The binder covers a patch of β-strands and neighbouring loops on an L,D-TPase catalytic domain-containing protein from Gammaproteobacteria. This surface mixes aromatic rings, basic side chains and exposed backbone.

Target sequence: MKHKLIVVPFCLSAVACAPTDPSTMVVDDAGYTHYTMHYTMDNKGSSYFPEKRPATGRKVFIFDPKATAWAAYDAQGNRVKTGSASGGKDFCEDVGRPCRTVTGTFRVYSKKGEECTSSIYPIETNGGAKMPYCMHFNGGYSIHGAYEVPNYNASHGCVRVLPSAAKWLNENFVDVGTTVIVKPYN

Starting minibinder, 65 residues: QERLSFDELDEILEANGVPFAEFAEEIQKDPSPENPYIQILKKAGAKDFQSFLLDNIIKPSKEQQ

Predicted complex (target, then binder):
């Protein structure tokens, strides 16, 4: 019950379901929530993640796939920001394998800006899918901006965050060497 | 023995005056055994550091999404 969707009447009408308020979530016909197409940022997880953690001397990004949310902590352990995230799903039918985000503690080892693209997806074109503000932390796993950040884990393994969040993380918070924690799925 | 960890890497890099960002960038440019930054790990006696680098520092030719 961490999210409520208020726009139920519009979801019963196929053409009229799109919200006009860019800060709202929309429930689709299958019951999944989506953000609007507008560039946005939220604060999902603000009551889930603690406001303070032990200081480590390094900035920390935490993704919790159970909460579909992320939190950013400064080097002193103070929470700076939280937001919606969507990580790897349990099984990716299109490639026929498990695709959960790797869990554990890592470091960001590479960043790119708005121009970042996948070398794999879409499979049909052998890559080229936009991954704006990508921040890689383990092998091919990254945090990146996406329009589709539903309230369930939906990716092939990367951590999707909202476009405004990705820009802020990349340009204002995350450095190469920032700690990334991916919490367990269960 | 356990393979190289981030904490052990931090100790090695600090002892050699090498920032993590510089280490990561230079390994990505040239992951060969002759790389001076890889030689730092060898001289420190780091265990199983090749698998650590492949997992944590080197971007594979094909990415996951």
């Amino acid at each position: 019950m961490k999210h409520k969707l208020i726009v139920v009447p519009f979801c019963l009408s196929a053409v009229a379901c799109a919200p006009t308020d860019p800060s709202t979530m929309v429930v689709d016909d299958a019951g999944y929530t989506h953000y609007t197409m507008h560039y946005t940022m939220d604060n999902k997880g603000s009551s889930y993640f603690p406001e303070k953690r032990p200081a480590t001397g390094r900035k920390v990004f935490i993704f919790d796939p159970k909460a579909t949310a992320w939190a950013a902590y400064d080097a002193q352990g103070n929470r700076v920001k939280t937001g919606s995230a969507s990580g790897g799903k349990d099984f990716c039918e299109d490639v026929g394998r498990p695709c959960r985000t790797v869990t554990g503690t890592f470091r960001v080892y590479s960043k790119k800006g708005e121009e970042c693209t996948s070398s794999i997806y879409p499979i049909e074109t052998n890559g080229g899918a936009k991954m704006p503000y990508c921040m890689h932390f383990n092998g091919g796993y990254s945090i990146h901006g996406a329009y589709e950040v539903p309230n369930y884990n939906a990716s092939h393994g990367c951590v999707r965050v909202l476009p405004s969040a990705a820009k802020w993380l990349n340009e204002n918070f995350v450095d190469v060497g920032t700690t990334v924690i991916v919490k367990p799925y269960n | 023995q356990e393979r190289l960890s981030f904490d052990e890497l931090d100790e090695i890099l600090e002892a050699n005056g090498v920032p993590f960002a510089e280490f990561a960038e230079e390994i990505q440019k040239d992951p060969s055994p002759e790389n001076p930054y890889i030689q730092i790990l060898k001289k420190a006696g780091a265990k199983d550091f090749q698998s650590f680098l492949l997992d944590n520092i080197i971007k594979p030719s094909k990415e996951q999404q």

All structures here are predictions, and every outcome comes from scoring their interfaces, not from measurement. Each variant makes substitutions in the current lead, the best binder so far.

Problem. Binder Q28, in helix 2, hydrogen-bonds to the backbone of target Y109, while the backbone of loop residue E63 bonds to target S119. How does Q28→R/E63→D compare with the start?

Solution. It scores far below, with no reliable binding pose. Arginine may fit poorly where glutamine bonded, but either substitution could be responsible.

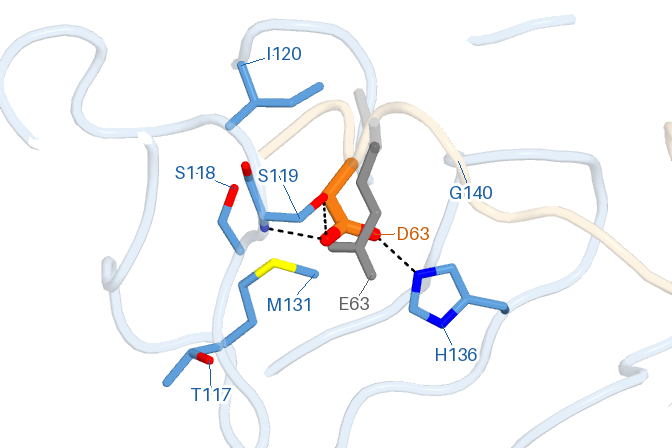
E63→D near target S119 and I120, with the old side chain gray, the new one orange and target residues blue. Each close-up shows one of several predicted models, with close polar atoms joined by dashes; the text counts only contacts that most of the models share.

Problem. Binder loop residue K59 rests against target Y109 and H136, near the like charge of target K112. What does K59→N do?

Solution. The variant scores below the start and cannot be placed with confidence. In this setting, losing lysine's packing may outweigh any relief from repulsion.

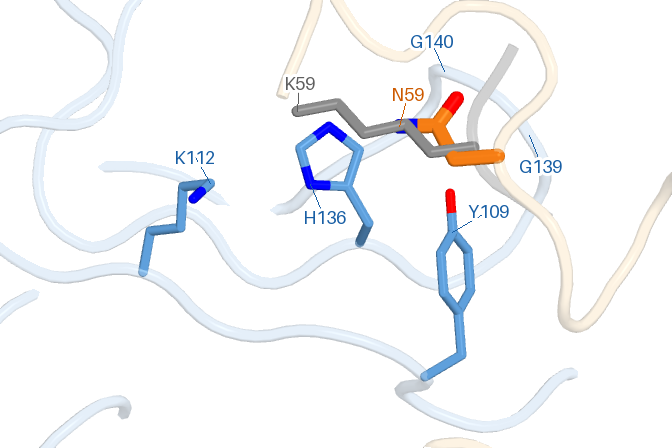
K59→N beside target Y109, K112 and H136.

Problem. Binder I57, in helix 4, only grazes target Y109. What follows from I57→F?

Solution. It scores above the start and becomes the current lead. F57 packs against target Y109, plausibly because a broad ring suits tyrosine's face. Binder A24 now meets that tyrosine too, and K59 trades packing on it for a backbone hydrogen bond. Binder Q65 gains contact with target I120 but loses backbone bonds to target H156 and G157.

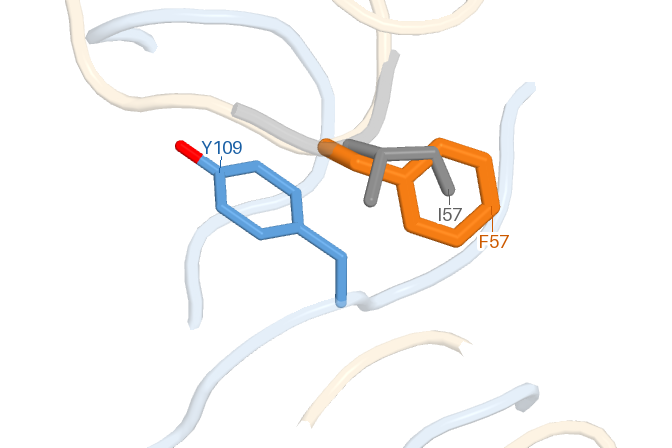
I57→F beside target Y109.

Problem. Binder F57 lies against target Y109, and terminal Q65 bonds to target S119 and touches I120. Where does F57→I/Q65→N land?

Solution. It scores below the current lead. Binder N65 meets target Y141 and binder E63 picks up target S119 and I120, but I57 hardly reaches target Y109, which loses the A24 contact and K59 bond. Undoing the phenylalanine probably contributes.

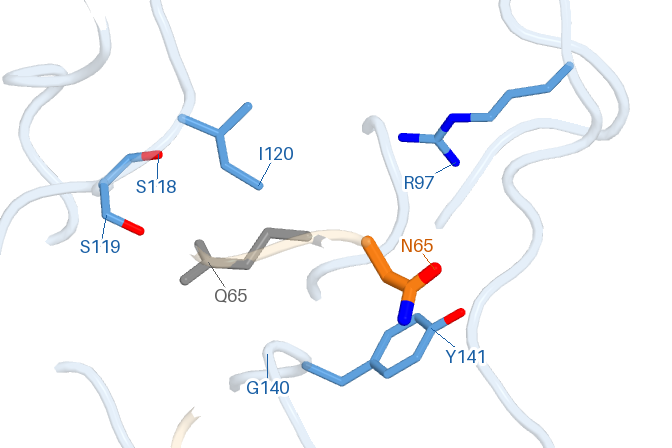
Q65→N near target S119, I120 and Y141.

Problem. Binder F20, in helix 2, sits on target R107, V176 and G177, while loop residue I58 brushes target Y109 and G139. How does F20→Y/I58→K fare?

Solution. This pair scores far below the current lead. Both positions keep their neighbours, but target Y109 loses its contact with binder A24 and its bond to K59. Burying a hydroxyl or adding a charge could be costly, and the two effects cannot be separated.

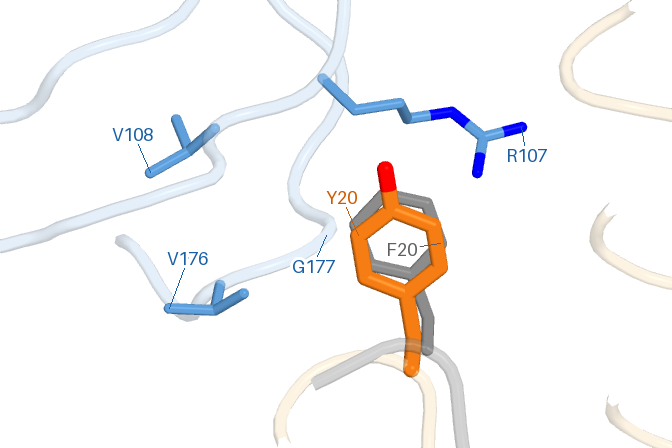
F20→Y beside target R107, V176 and G177.

Problem. Binder F6, in helix 1, leans on target F106 and R107. What happens with F6→K?

Solution. The score falls far below the current lead's, and no dependable pose emerges. Lysine removes a ring and brings positive charge toward an arginine, both likely penalties.

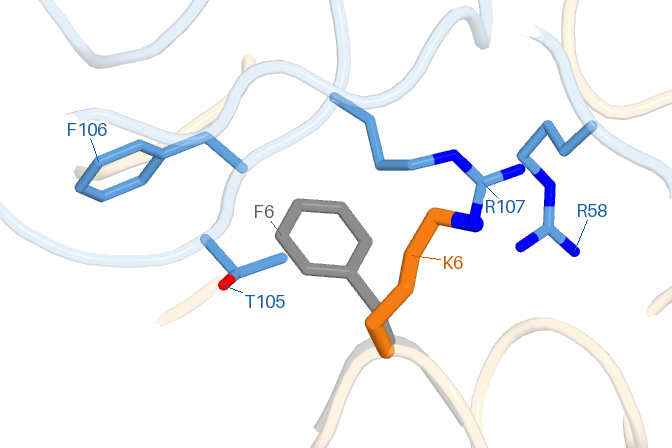
F6→K, overlaid on the earlier pose, near target F106 and R107.

Problem. Binder loop residue K62 makes only glancing contact with target S119 and I120. What is the effect of K62→D?

Solution. The variant scores about level with the current lead and is not kept. D62 is just as peripheral, which may explain why reversing the charge matters little, although binder Q65 loses contact with target I120.

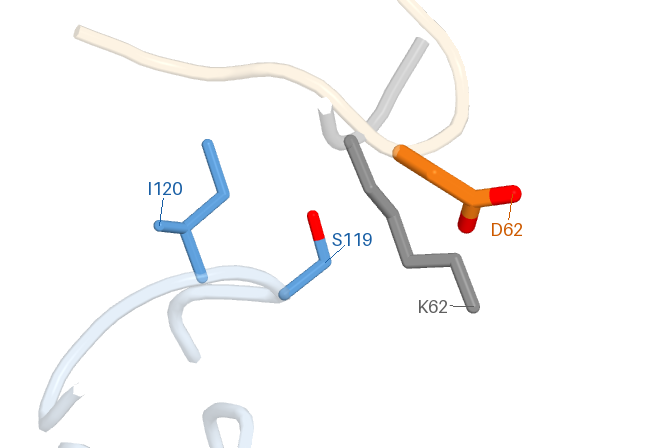
K62→D near target S119 and I120.

Problem. Binder F20 covers target R107, V176 and G177, while Q28 both bonds to and packs against target Y109. How does F20→Q/Q28→T compare?

Solution. It scores far below the current lead, with its placement uncertain. Glutamine may replace the ring's nonpolar packing poorly, and threonine may be too short for the bond, but neither is tested alone.

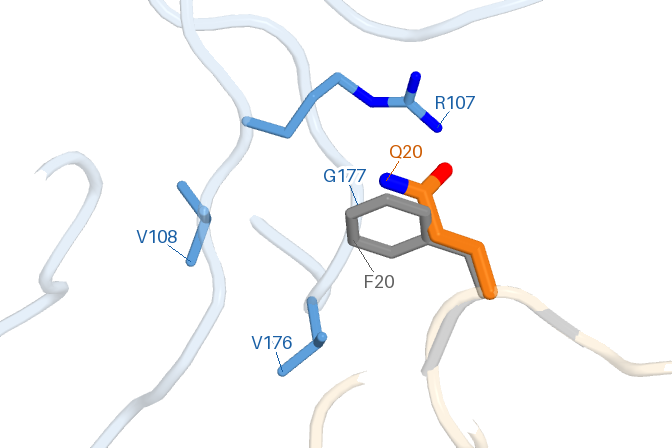
F20→Q, overlaid on the earlier pose, near target R107, V176 and G177.

Problem. The ring of binder F57 contacts target Y109. What does F57→Q give?

Solution. It gives a score far below the current lead's and no trustworthy pose. A flexible polar amide probably cannot reproduce the ring's packing on tyrosine.

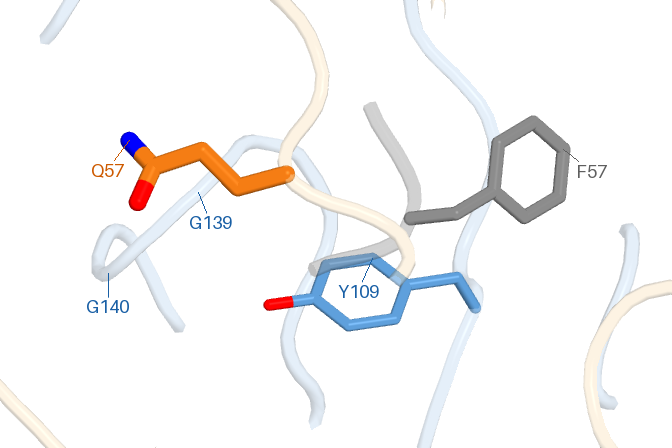
F57→Q, overlaid on the earlier pose, near target Y109 and G139.

Problem. Binder F6 nestles against target F106 and R107. How does F6→R fare?

Solution. Arginine scores far below the current lead, leaving the pose unresolved. As with lysine, the likely trouble is a cation replacing a hydrophobic ring beside a basic patch.

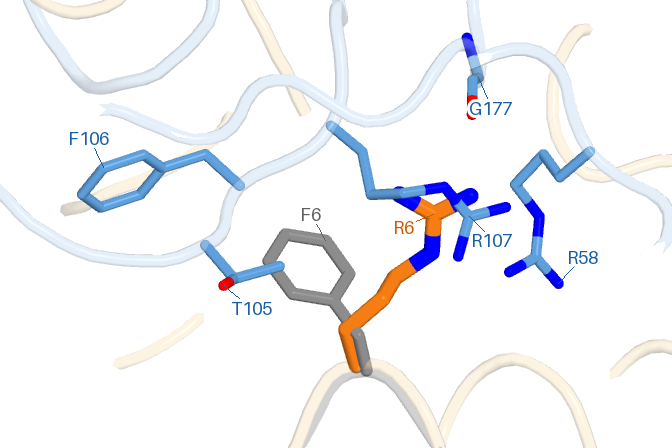
F6→R, overlaid on the earlier pose, near target R58, F106 and R107.

Problem. Binder K59 makes a backbone hydrogen bond to target Y109, and loop residue S61 has no consistent partner. What comes of K59→N/S61→D?

Solution. This variant scores above the current lead and replaces it, carrying F57 along. N59 keeps the backbone bond, hydrogen-bonds to target H136 and touches target G139. D61 adds a backbone bond to target S119 and packs against target I120, which binder Q65 releases. The two short polar residues seem to seat the loop more closely. Since K59→N alone scored below the start, its value may depend on D61, F57 or both.

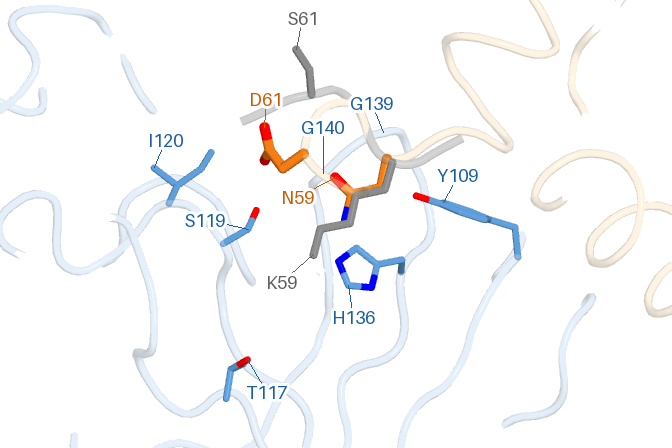
K59→N/S61→D among target Y109, S119, I120, H136 and G139.

Problem. Binder N59 bonds to target Y109 and H136 and touches G139. Where does N59→F land?

Solution. It lands far below the current lead. F59 rests on target H136 without either hydrogen bond. Binder P60 gains target G140, but D61 loses target S119 and I120, suggesting that the bulky ring displaces the loop.

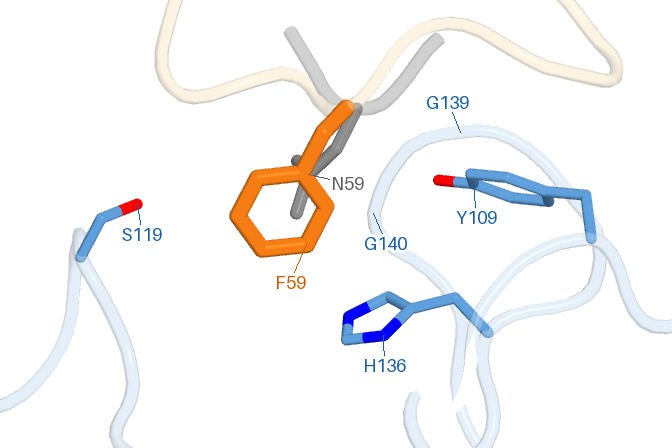
N59→F beside target Y109, H136 and G139.

Problem. Binder N59 engages target Y109, H136 and G139, and D61 holds target S119 and I120. What does N59→K/D61→A do?

Solution. The pair scores below the current lead. K59 retains the backbone bond to target Y109 but merely packs against target H136, and sits near the positive target K112. A61 finds no lasting contact. Losses at either position could account for the drop.

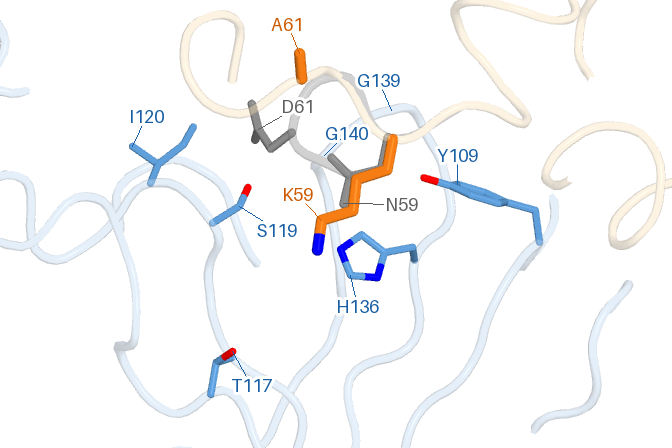
N59→K/D61→A among target Y109, S119, I120 and H136.

Problem. Binder A21, in helix 2, touches target V176, while N59 bonds to target Y109 and H136. How does A21→S/N59→Q compare?

Solution. Its score is below the current lead's. S21 still touches target V176, but Q59 only rests against target H136, and binder D61 slips off target I120. Glutamine's extra length may misplace the amide, though a cost from serine cannot be excluded.

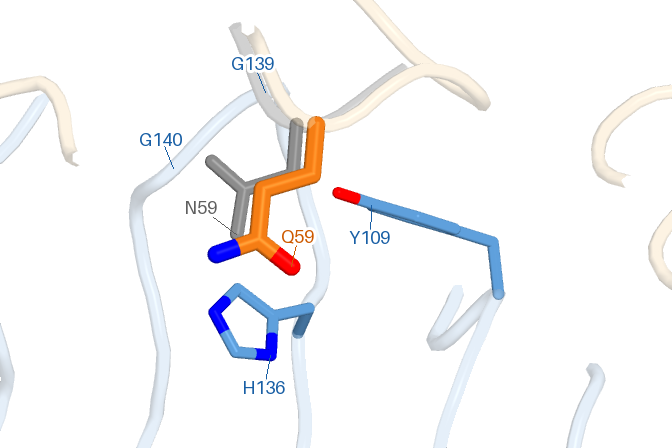
N59→Q beside target Y109, H136 and G139.

Problem. Binder F57 presses against target Y109. What follows from F57→L?

Solution. Leucine scores far below the current lead. It still packs against the tyrosine, so the contacts alone do not explain the drop. Taken with isoleucine and glutamine, it suggests that a flat aromatic shape matters beyond hydrophobicity.

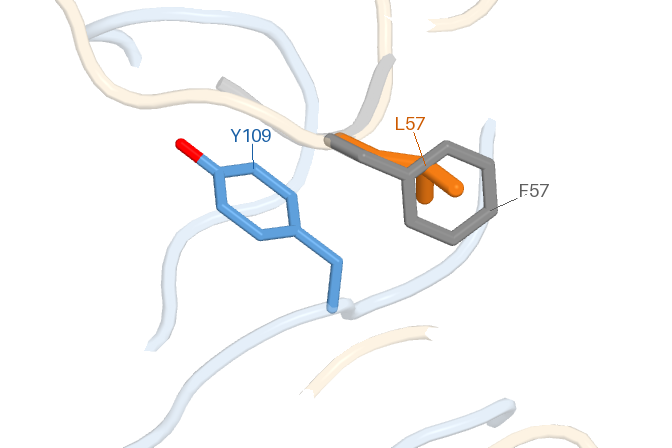
F57→L beside target Y109.

Problem. Binder D10, in helix 1, forms salt bridges with target R58 and R107, and F20 lies over target R107, V176 and G177. What happens with D10→Q/F20→R?

Solution. The variant scores far below the current lead and has no convincing pose. Removing an acid and adding a cation beside target arginines probably turns attraction into repulsion, though each substitution's share is unknown.

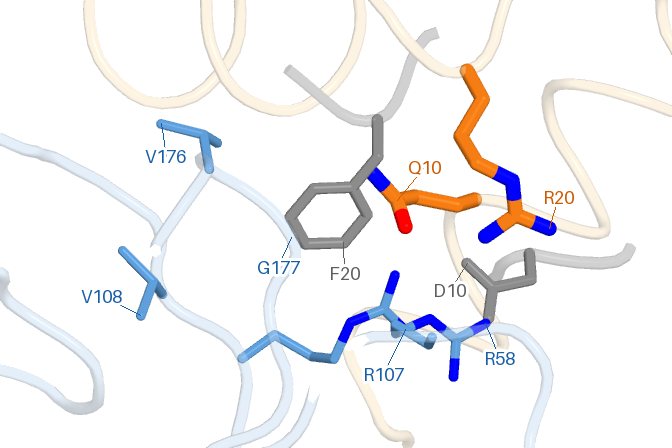
D10→Q/F20→R, overlaid on the earlier pose, near target R58, R107 and V176.

The best design overall carries I57→F/K59→N/S61→D. It scores far above the start, and its interface is confidently predicted.

Final sequence: QERLSFDELDEILEANGVPFAEFAEEIQKDPSPENPYIQILKKAGAKDFQSFLLDNFINPDKEQQ

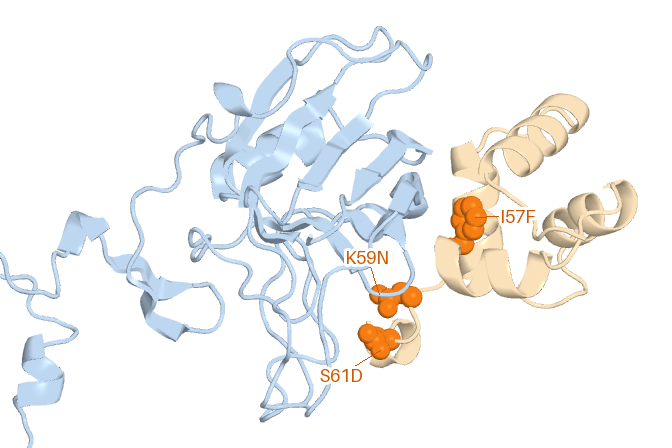
The final complex, with the target pale blue, the binder pale orange and the side chains of I57→F/K59→N/S61→D as orange spheres.

The predictions favor a binder that lays phenylalanines across the target's strands: F6 on target F106 and R107, F20 on target R107, V176 and G177, and F57 on target Y109. Single substitutions support F6 and F57, whereas F20 changes only in pairs. The same caution applies to the acidic D10, facing target R58 and R107, and to Q28, bonding to the backbone of target Y109.

In the binder's loop, the models prefer short polar side chains, with N59 and D61 together reaching target H136, S119 and I120, while position 62 tolerates either charge. For better predicted binding, avoid cations near the target's arginines, nonaromatic replacements at binder position 57, and longer or bulkier side chains at 59 once D61 is present.